Q: The target is S-adenosylmethionine decarboxylase from Myxococcales: MECDGPSLRDRARVEAFIDTVMGALSLRAAAPRMVHVFPGHAGVTALELLTESHLAIHTFPEHGALTLNLYCCKRRPSFDWAVALREAFGAKRVVVRELRREVEGPRP

The starting nanobody, numbered sequentially along its chain: QVQLVESGGGLVRTGGSLRLSCAASGSSVSIFAAKWYRQAPGLQREWIATILPSGTVFYASSVEGRFTGSRENEETVYLYLNNLEPEDTAVYYCEVVLEGRNETYWGQGTQVTVSS

Predicted starting complex, target first:
């Protein structure tokens, strides 16, 4: 994903984005959010431990890149990731990959 | 110095409408993103909407279809509350991220009361 480099150093933008994702997808935190800003390029790493899952975001200002992983145990409403990332970080190219893990056959 | 003021609250009957505004003032302020929250007595604060730079808005499911967020300019955003119900009664807050600032700003809140 290609983004504005300076926006990727802005912890307040990263956290506002996470808040919006959590609210829109009805995700609930199980612990306080962990956030770290690395020395040097000021990349931001944030980790949300959720009640049945997690969300992790990493920014790489030196490369104009951001990665996000959201692992969910339940099916969630759709979310317009491309729009949200373009608005928050100036993302020019967004690749979204979804992996599904479902229980097959009769439920126990 | 940055100041953030919410306004537009009031008393309205069920089914009524209000327009809330969130205005930032100060030297060289520009709202990057605005989040609207509400807090009813005895309840936890609830996120209800985020307004992004181009005017795109994400909503909580509890208000989608009834509330509309919009951006007037770089200093002011609105939240239109339509088809209000008594359970929408709360103090409504705006939290903003300003361009060039690495922190957020909150206002004092504006009271919305919906009577039956």
């Amino acid at each position: 994903m290609e983004c504005d480099g300076p926006s990727l150093r802005d912890r307040a933008r990263v956290e506002a984005f996470i808040d919006t994702v959590m609210g829109a997808l009805s995700l609930r935190a199980a612990a306080p959010r962990m956030v770290h800003v690395f020395p040097g390029h000021a990349g931001v790493t944030a980790l949300e431990l959720l009640t049945e899952s997690h969300l992790a975001i990493h920014t790489f200002p030196e490369h104009g890149a951001l990665t996000l992983n959201l692992y969910c145990c339940k099916r969630r409403p759709s979310f317009d990731w491309a729009v949200a990332l373009r608005e928050a970080f100036g993302a020019k190219r967004v690749v979204v990959r979804e992996l599904r893990r479902e229980v097959e056959g009769p439920r126990p | 110095q940055v100041q953030l003021v919410e306004s537009g609250g009031g008393l309205v009957r069920t089914g009524g409408s209000l327009r809330l505004s969130c205005a930032a003032s100060g030297s060289s302020v520009s709202i990057f993103a605005a989040k609207w929250y509400r807090q009813a007595p005895g309840l936890q604060r609830e996120w209800i909407a985020t307004i992004l730079p181009s005017g795109t808005v994400f909503y909580a499911s509890s208000v989608e279809g009834r509330f509309t967020g919009s951006r007037e300019n770089e200093e002011t955003v609105y939240l239109y509350l339509n088809n209000l119900e008594p359970e929408d009664t709360a103090v409504y807050y705006c939290e903003v991220v300003l361009e060039g600032r690495n922190e957020t700003y909150w206002g004092q809140g504006t009271q919305v009361t919906v009577s039956s």

A: All structures and outcomes here are a model's predictions, not measurements, and real binding could differ.

Q: What does L52K do in the nanobody's CDR2?

A: The variant is predicted to bind much more weakly than the start, which remains the incumbent. L52 lies against the target's E87, on a helix, whereas with lysine the nanobody has no reliable placement. Opposite charges might seem a good match, but this spot probably needs nonpolar packing.

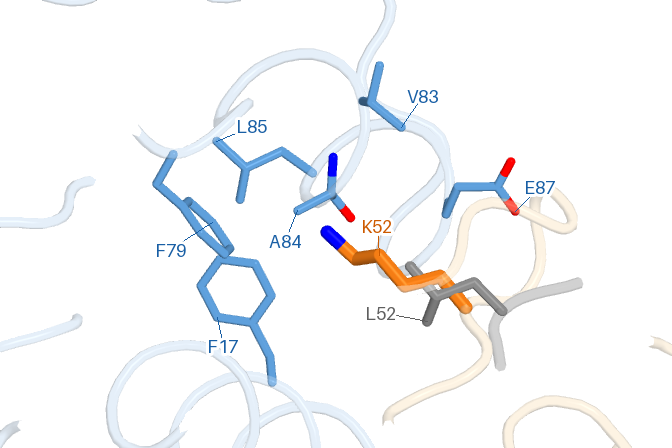
L52K overlaid on the starting pose near target V83, A84 and E87, with the old side chain gray, the new orange and target residues blue. These views use one predicted model apiece and draw its polar contacts as dashes; only those that persist from model to model count as bonds in the text.

Q: What about V97Y, in CDR3?

A: Predicted binding is far weaker. V97 only grazes the target's helical A12, R13 and A16, and the tyrosine variant settles into no clear pose. There may be too little room for a large ring.

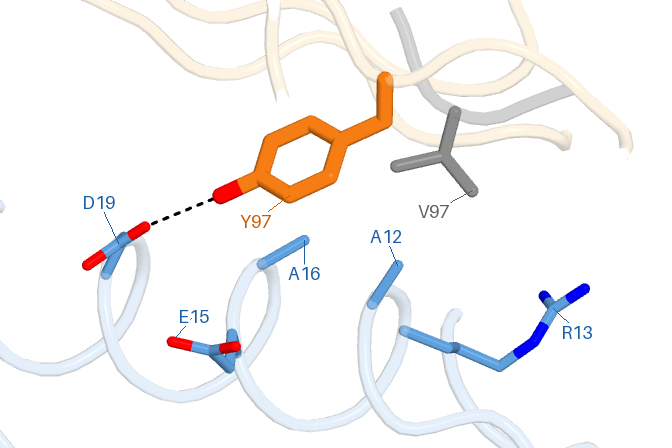
V97Y beside target A12, R13 and A16.

Q: And S28G, in CDR1?

A: It is predicted to bind about as tightly as the incumbent, and is not kept. Neither serine nor glycine makes lasting contact with the target, so the hydroxyl seems dispensable.

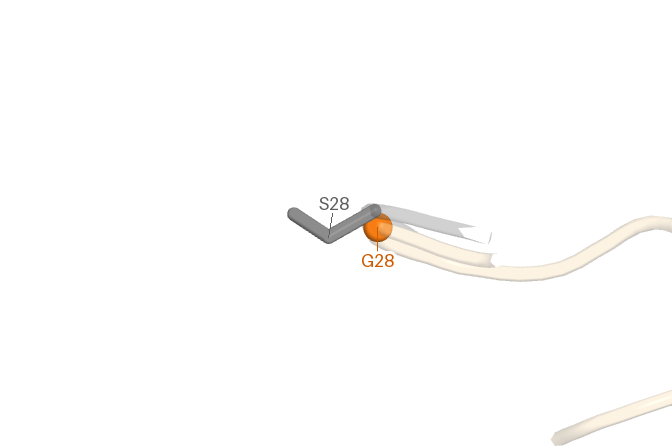
S28G, with no target residue near enough to draw.

Q: How does T56Y fare in CDR2?

A: The model expects it to bind more weakly. T56 rests on the target's V83 and hydrogen-bonds to E87, while the variant's placement is uncertain. Tyrosine also has a hydroxyl, but holds it much farther from the backbone, probably too far to serve the same role.

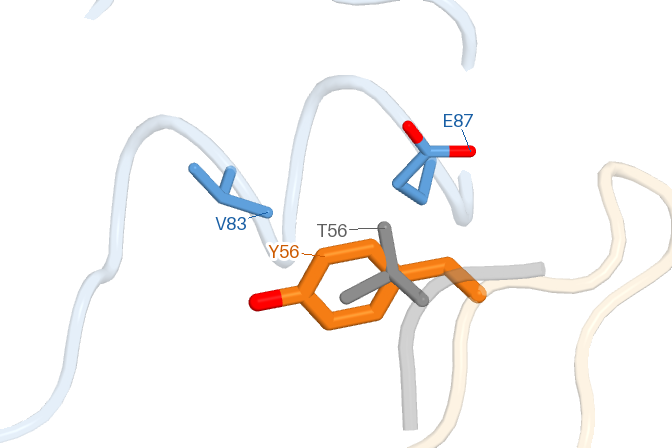
T56Y beside target V83 and E87.

Q: What happens with F32D, in CDR1?

A: This variant is predicted to bind much more weakly. F32 packs against the target's R13 and A88, and aspartate leaves no dependable pose. The likely loss is nonpolar surface, which a possible attraction to arginine does not replace.

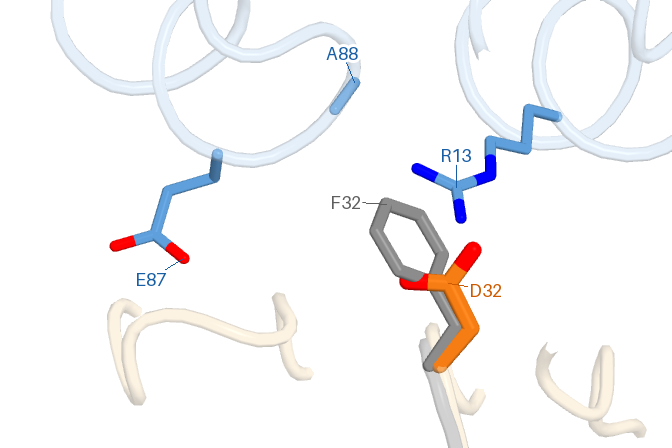
F32D overlaid on the incumbent's pose near target R13, E87 and A88.

Q: And T50Q, in CDR2?

A: Far weaker binding is predicted. T50 both touches and hydrogen-bonds to the target's helical T20, but the glutamine variant cannot be placed with confidence. Glutamine can form hydrogen bonds too, so its extra length may be what disturbs this close fit.

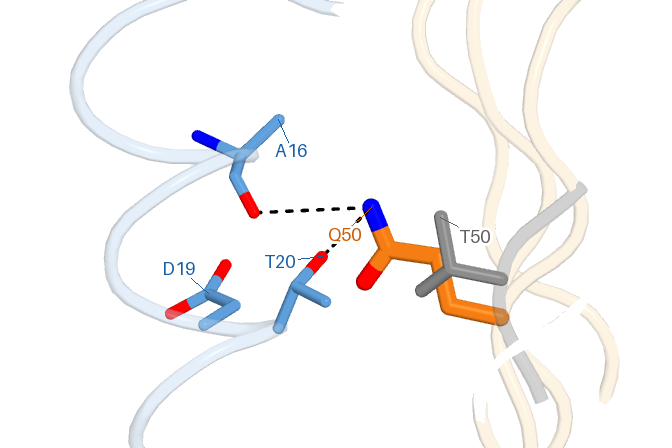
T50Q beside target A16, D19 and T20.

Q: What if F58Y in CDR2 is combined with N102D and E103Y in CDR3?

A: Together they are predicted to bind much more weakly. F58 sits against the target's T20, A84 and loop residue F79, while the nanobody's N102 brushes target D10 and A12, and its E103 brushes A12. No firm pose remains. A hydroxyl in a largely nonpolar patch could be costly, as could an acid near D10, but the effects cannot be separated.

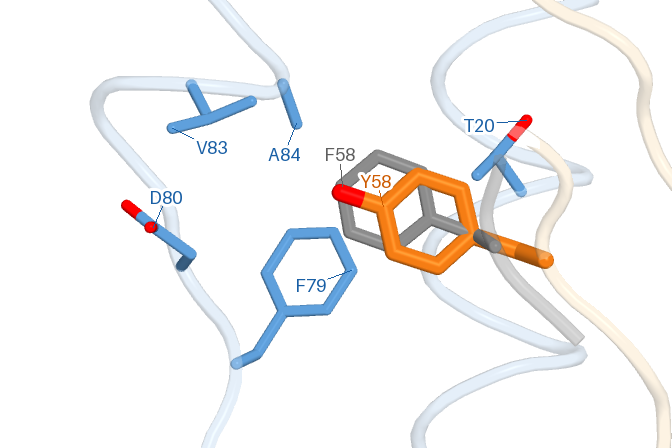
F58Y beside target T20, F79 and A84.

Q: What does L52P give?

A: It is expected to bind far more weakly. Leucine's contact with the target's E87 gives way to an unresolved placement. Proline reaches less far and constrains the backbone, so it may both remove packing and distort CDR2.

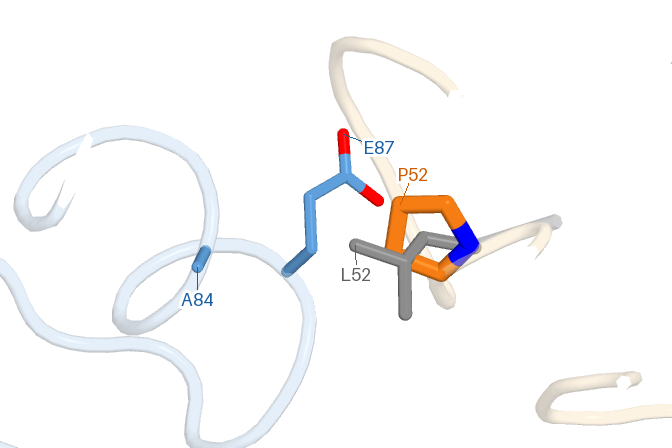
L52P overlaid on the incumbent's pose near target A84 and E87.

Q: How about R101G, in CDR3?

A: Predicted binding becomes much weaker. R101 only skims the target's loop residue D10, yet the glycine variant lacks a trustworthy pose. So faint a contact does not explain the drop; lost charge attraction or a floppier CDR3 are possibilities.

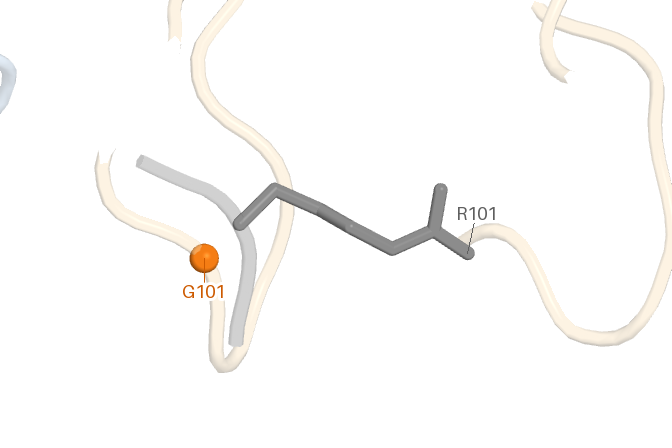
R101G, with no target residue within drawing range.

Q: What about F32D, F58T and V97Y together?

A: The combination is predicted to bind much more weakly. It removes the rings that meet target R13 and A88 and target T20, F79 and A84, adds bulk near A16, and yields no convincing pose. F32D and V97Y are each damaging alone, so this says little about F58T.

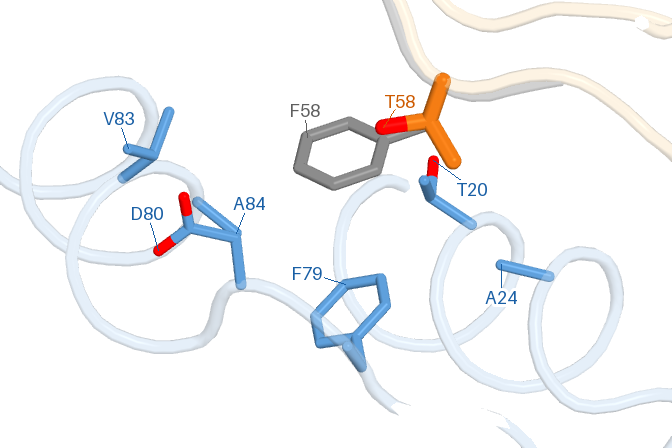
F58T overlaid on the incumbent's pose near target T20, F79 and A84.

Q: And F32I with S54N and F58W?

A: The prediction is for far weaker binding. In the incumbent, CDR2's S54 hydrogen-bonds to the target's E87 through backbone and side chain, while F32 and F58 supply packing. The variant's position is unclear. Tryptophan might crowd the patch around target F79, or asparagine might fit poorly beside E87, but neither is tested alone.

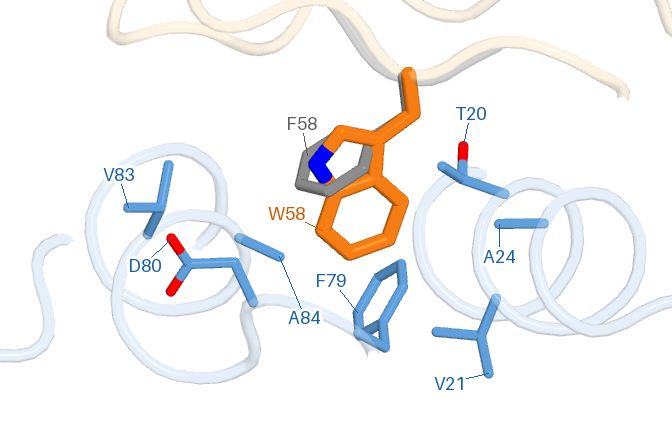
F58W overlaid on the incumbent's pose near target T20, A24, F79 and A84.

Q: What comes of K35E, T50L and F58I?

A: This variant is predicted to bind much more weakly. K35, in CDR1, touches the target's A16 and forms a salt bridge with D19. Glutamate would put a like charge there, with the nanobody's E95 already close by. Leucine also cannot make T50's hydrogen bond to target T20, and isoleucine lacks F58's ring. Any of these could account for the absence of a clear pose.

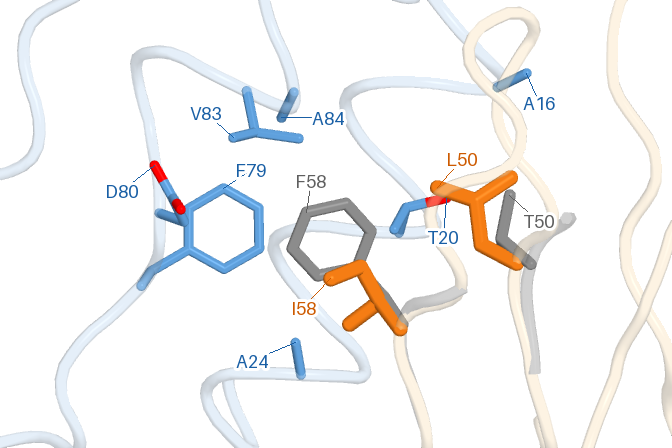
F58I and T50L overlaid on the incumbent's pose near target A16, T20, F79 and A84.

Q: What does S54G do?

A: It is predicted to bind more tightly and becomes the incumbent. Serine's side-chain hydrogen bond to the target's E87 disappears, but the backbone bond stays. The contacts alone do not explain the gain; glycine may let CDR2 turn with less strain.

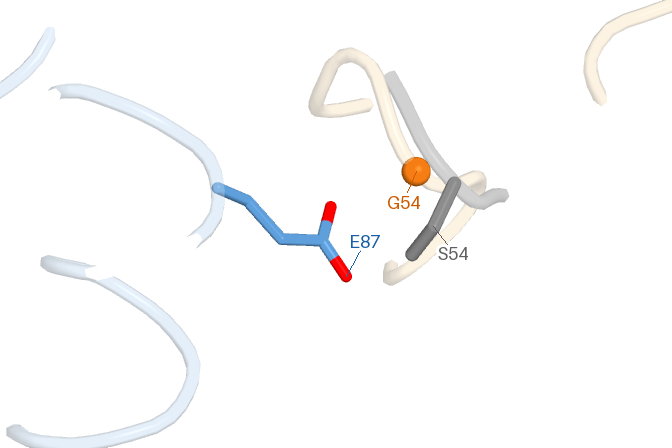
S54G beside target E87.

Q: On that background, how do F32S, T50K and R101N fare?

A: Much weaker binding is expected. Serine strips the ring from position 32, lysine puts a long charged chain where T50 meets target T20, and asparagine removes the positive charge near target D10. The model finds no reliable arrangement. All three positions are sensitive in single variants, so the blame may be shared.

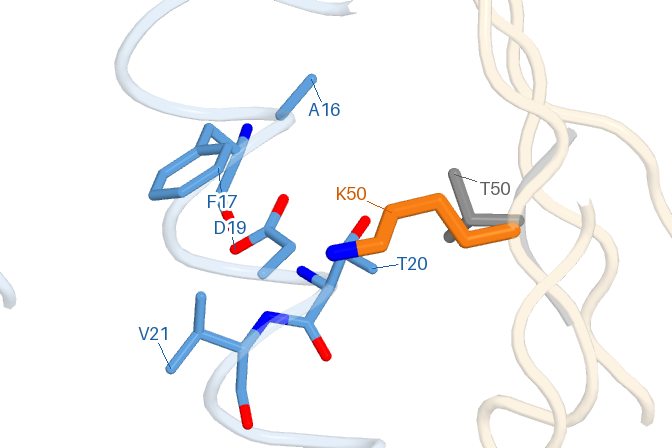
T50K overlaid on the incumbent's pose near target A16, D19 and T20.

Q: And K35F, F58G and E103Q?

A: They are predicted to make the nanobody bind far more weakly, with no well-defined pose. Phenylalanine cannot form K35's salt bridge to target D19, and glycine offers no side chain to target T20, F79 and A84. These seem likelier causes than altering E103's slight contact with target A12, though none is isolated.

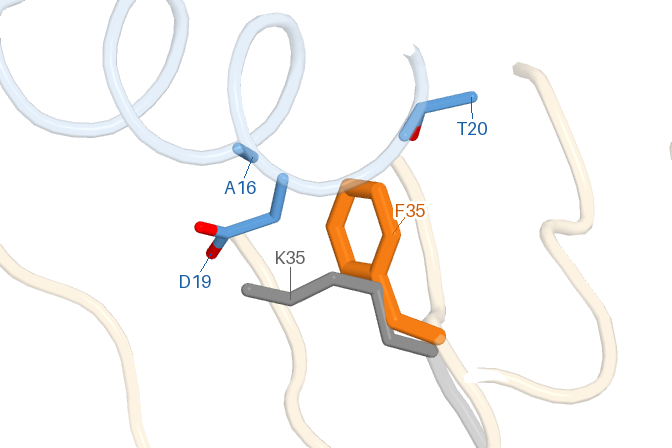
K35F beside target A16, D19 and T20.

Q: What about L52F?

A: This variant is predicted to bind more tightly, and takes over as incumbent with G54 retained. Leucine here touches the target's A84 and E87; phenylalanine covers E87 and A88. The nanobody's T56 now also packs against E87 and its N102 gains a hydrogen bond to the backbone of target R11, while its P53 loses contact with E87. Taken with the lysine and proline variants, this suggests that the helix favors a broad nonpolar side chain here.

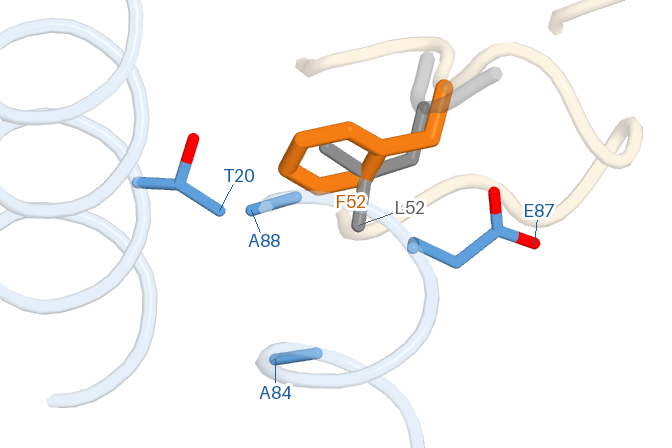
L52F beside target A84, E87 and A88.

Q: How does E103R compare?

A: Predicted binding is essentially unchanged, so the incumbent stays. Glutamate and arginine both just brush the target's A12, although the nanobody's N102 loses a hydrogen bond to the A12 backbone. Charge seems to matter little at this peripheral position.

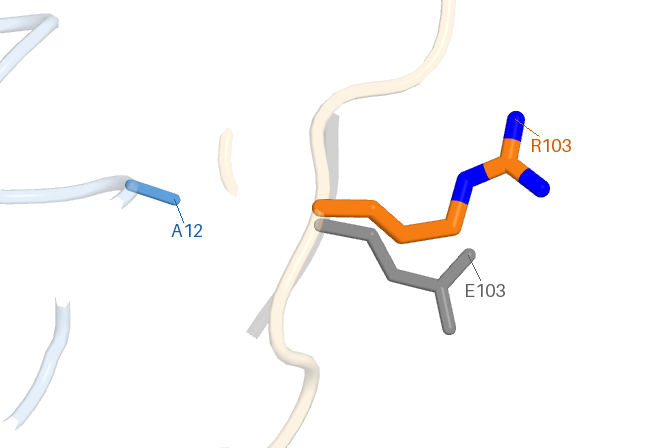
E103R beside target A12.

Q: What if E103R comes with F32I and, in CDR3, T104S?

A: The variant is predicted to bind more tightly, and all three substitutions carry forward. I32 keeps the packing on target R13 but gives up A88. Positions 103 and 104 graze target A12 before and after, and the nanobody's N102 loses its hydrogen bonds to the backbone of target R11 and A12. These contacts do not account for the improvement. E103R is neutral alone, but credit cannot be assigned within the combination.

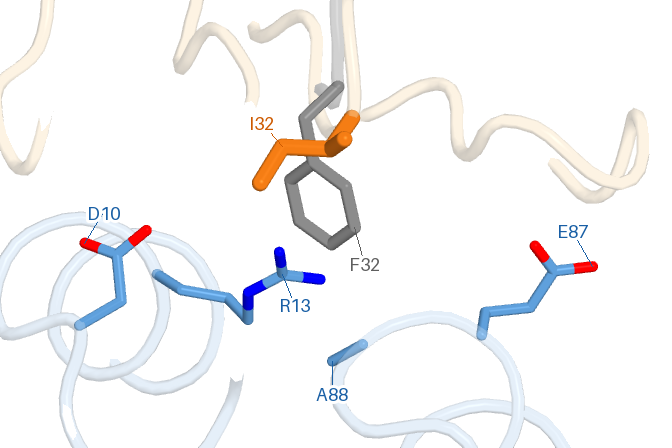
F32I beside target D10, R13, E87 and A88.

Q: And I32L, T50S and G54D?

A: These are predicted to bind much more weakly, leaving the incumbent in place. Leucine reshapes the contact with target R13, serine drops a methyl group beside target T20, and aspartate brings a negative charge to where G54's backbone bonds with target E87. No secure pose emerges. Repulsion from E87 is plausible, but the other substitutions may contribute.

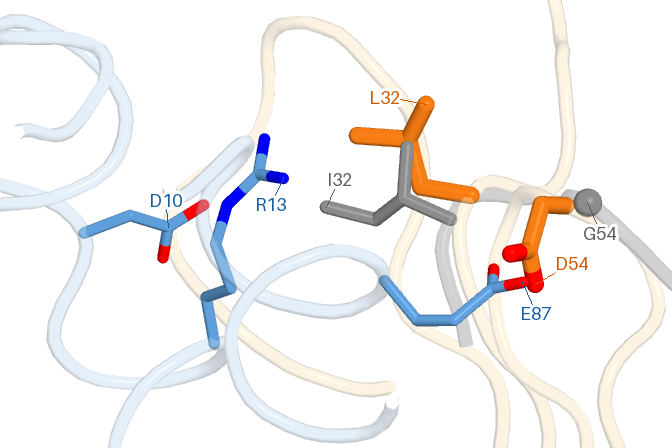
I32L and G54D overlaid on the incumbent's pose near target D10, R13 and E87.

Q: Which design is best overall?

A: The one carrying F32I, L52F, S54G, E103R and T104S. It is predicted to bind far more tightly than the start, with moderate confidence in the modelled interface.

Its sequence is: QVQLVESGGGLVRTGGSLRLSCAASGSSVSIIAAKWYRQAPGLQREWIATIFPGGTVFYASSVEGRFTGSRENEETVYLYLNNLEPEDTAVYYCEVVLEGRNRSYWGQGTQVTVSS

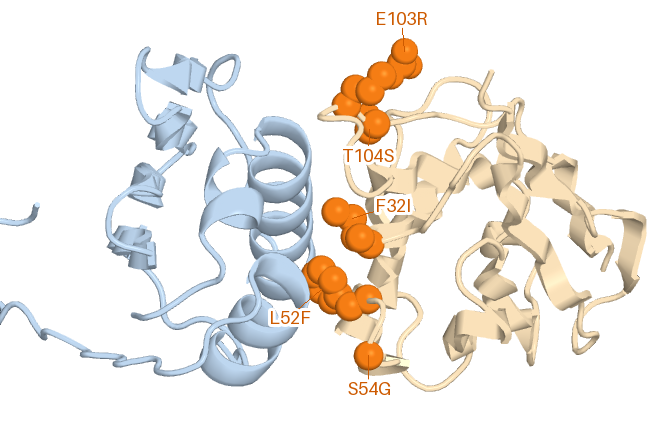
The final complex, with the target pale blue, the nanobody pale orange and side chains that differ from the start as orange spheres.

Q: What does this target want from a binder?

A: The predictions favor mostly nonpolar packing across a helical surface, with a few well-placed polar contacts. Around the target's V83, A84, E87 and A88, they favor phenylalanine at nanobody position 52, glycine at 54 offering its backbone to E87, and a compact threonine at 56 that both packs and hydrogen-bonds. The nanobody's F58 spans target T20, F79 and A84; every variant replacing it fares poorly, though all carry other substitutions.

Along the target's stretch from A12 to A24, the favored design has a small valine at 97 against A12, a nonpolar side chain at 32 against R13, lysine at 35 pairing with D19, and threonine at 50 bonding to T20. Its framework W47, never varied, covers target T20, G23 and A24.

The predictions argue against lysine or proline at 52, aspartate at 32, tyrosine at 56 or 97, glutamine at 50 and glycine at 101. More tentatively, they discourage added acids facing the target's D19 or E87. Nanobody positions 28 and 103 appear tolerant, and a charge placed near its opposite is no dependable replacement for close packing.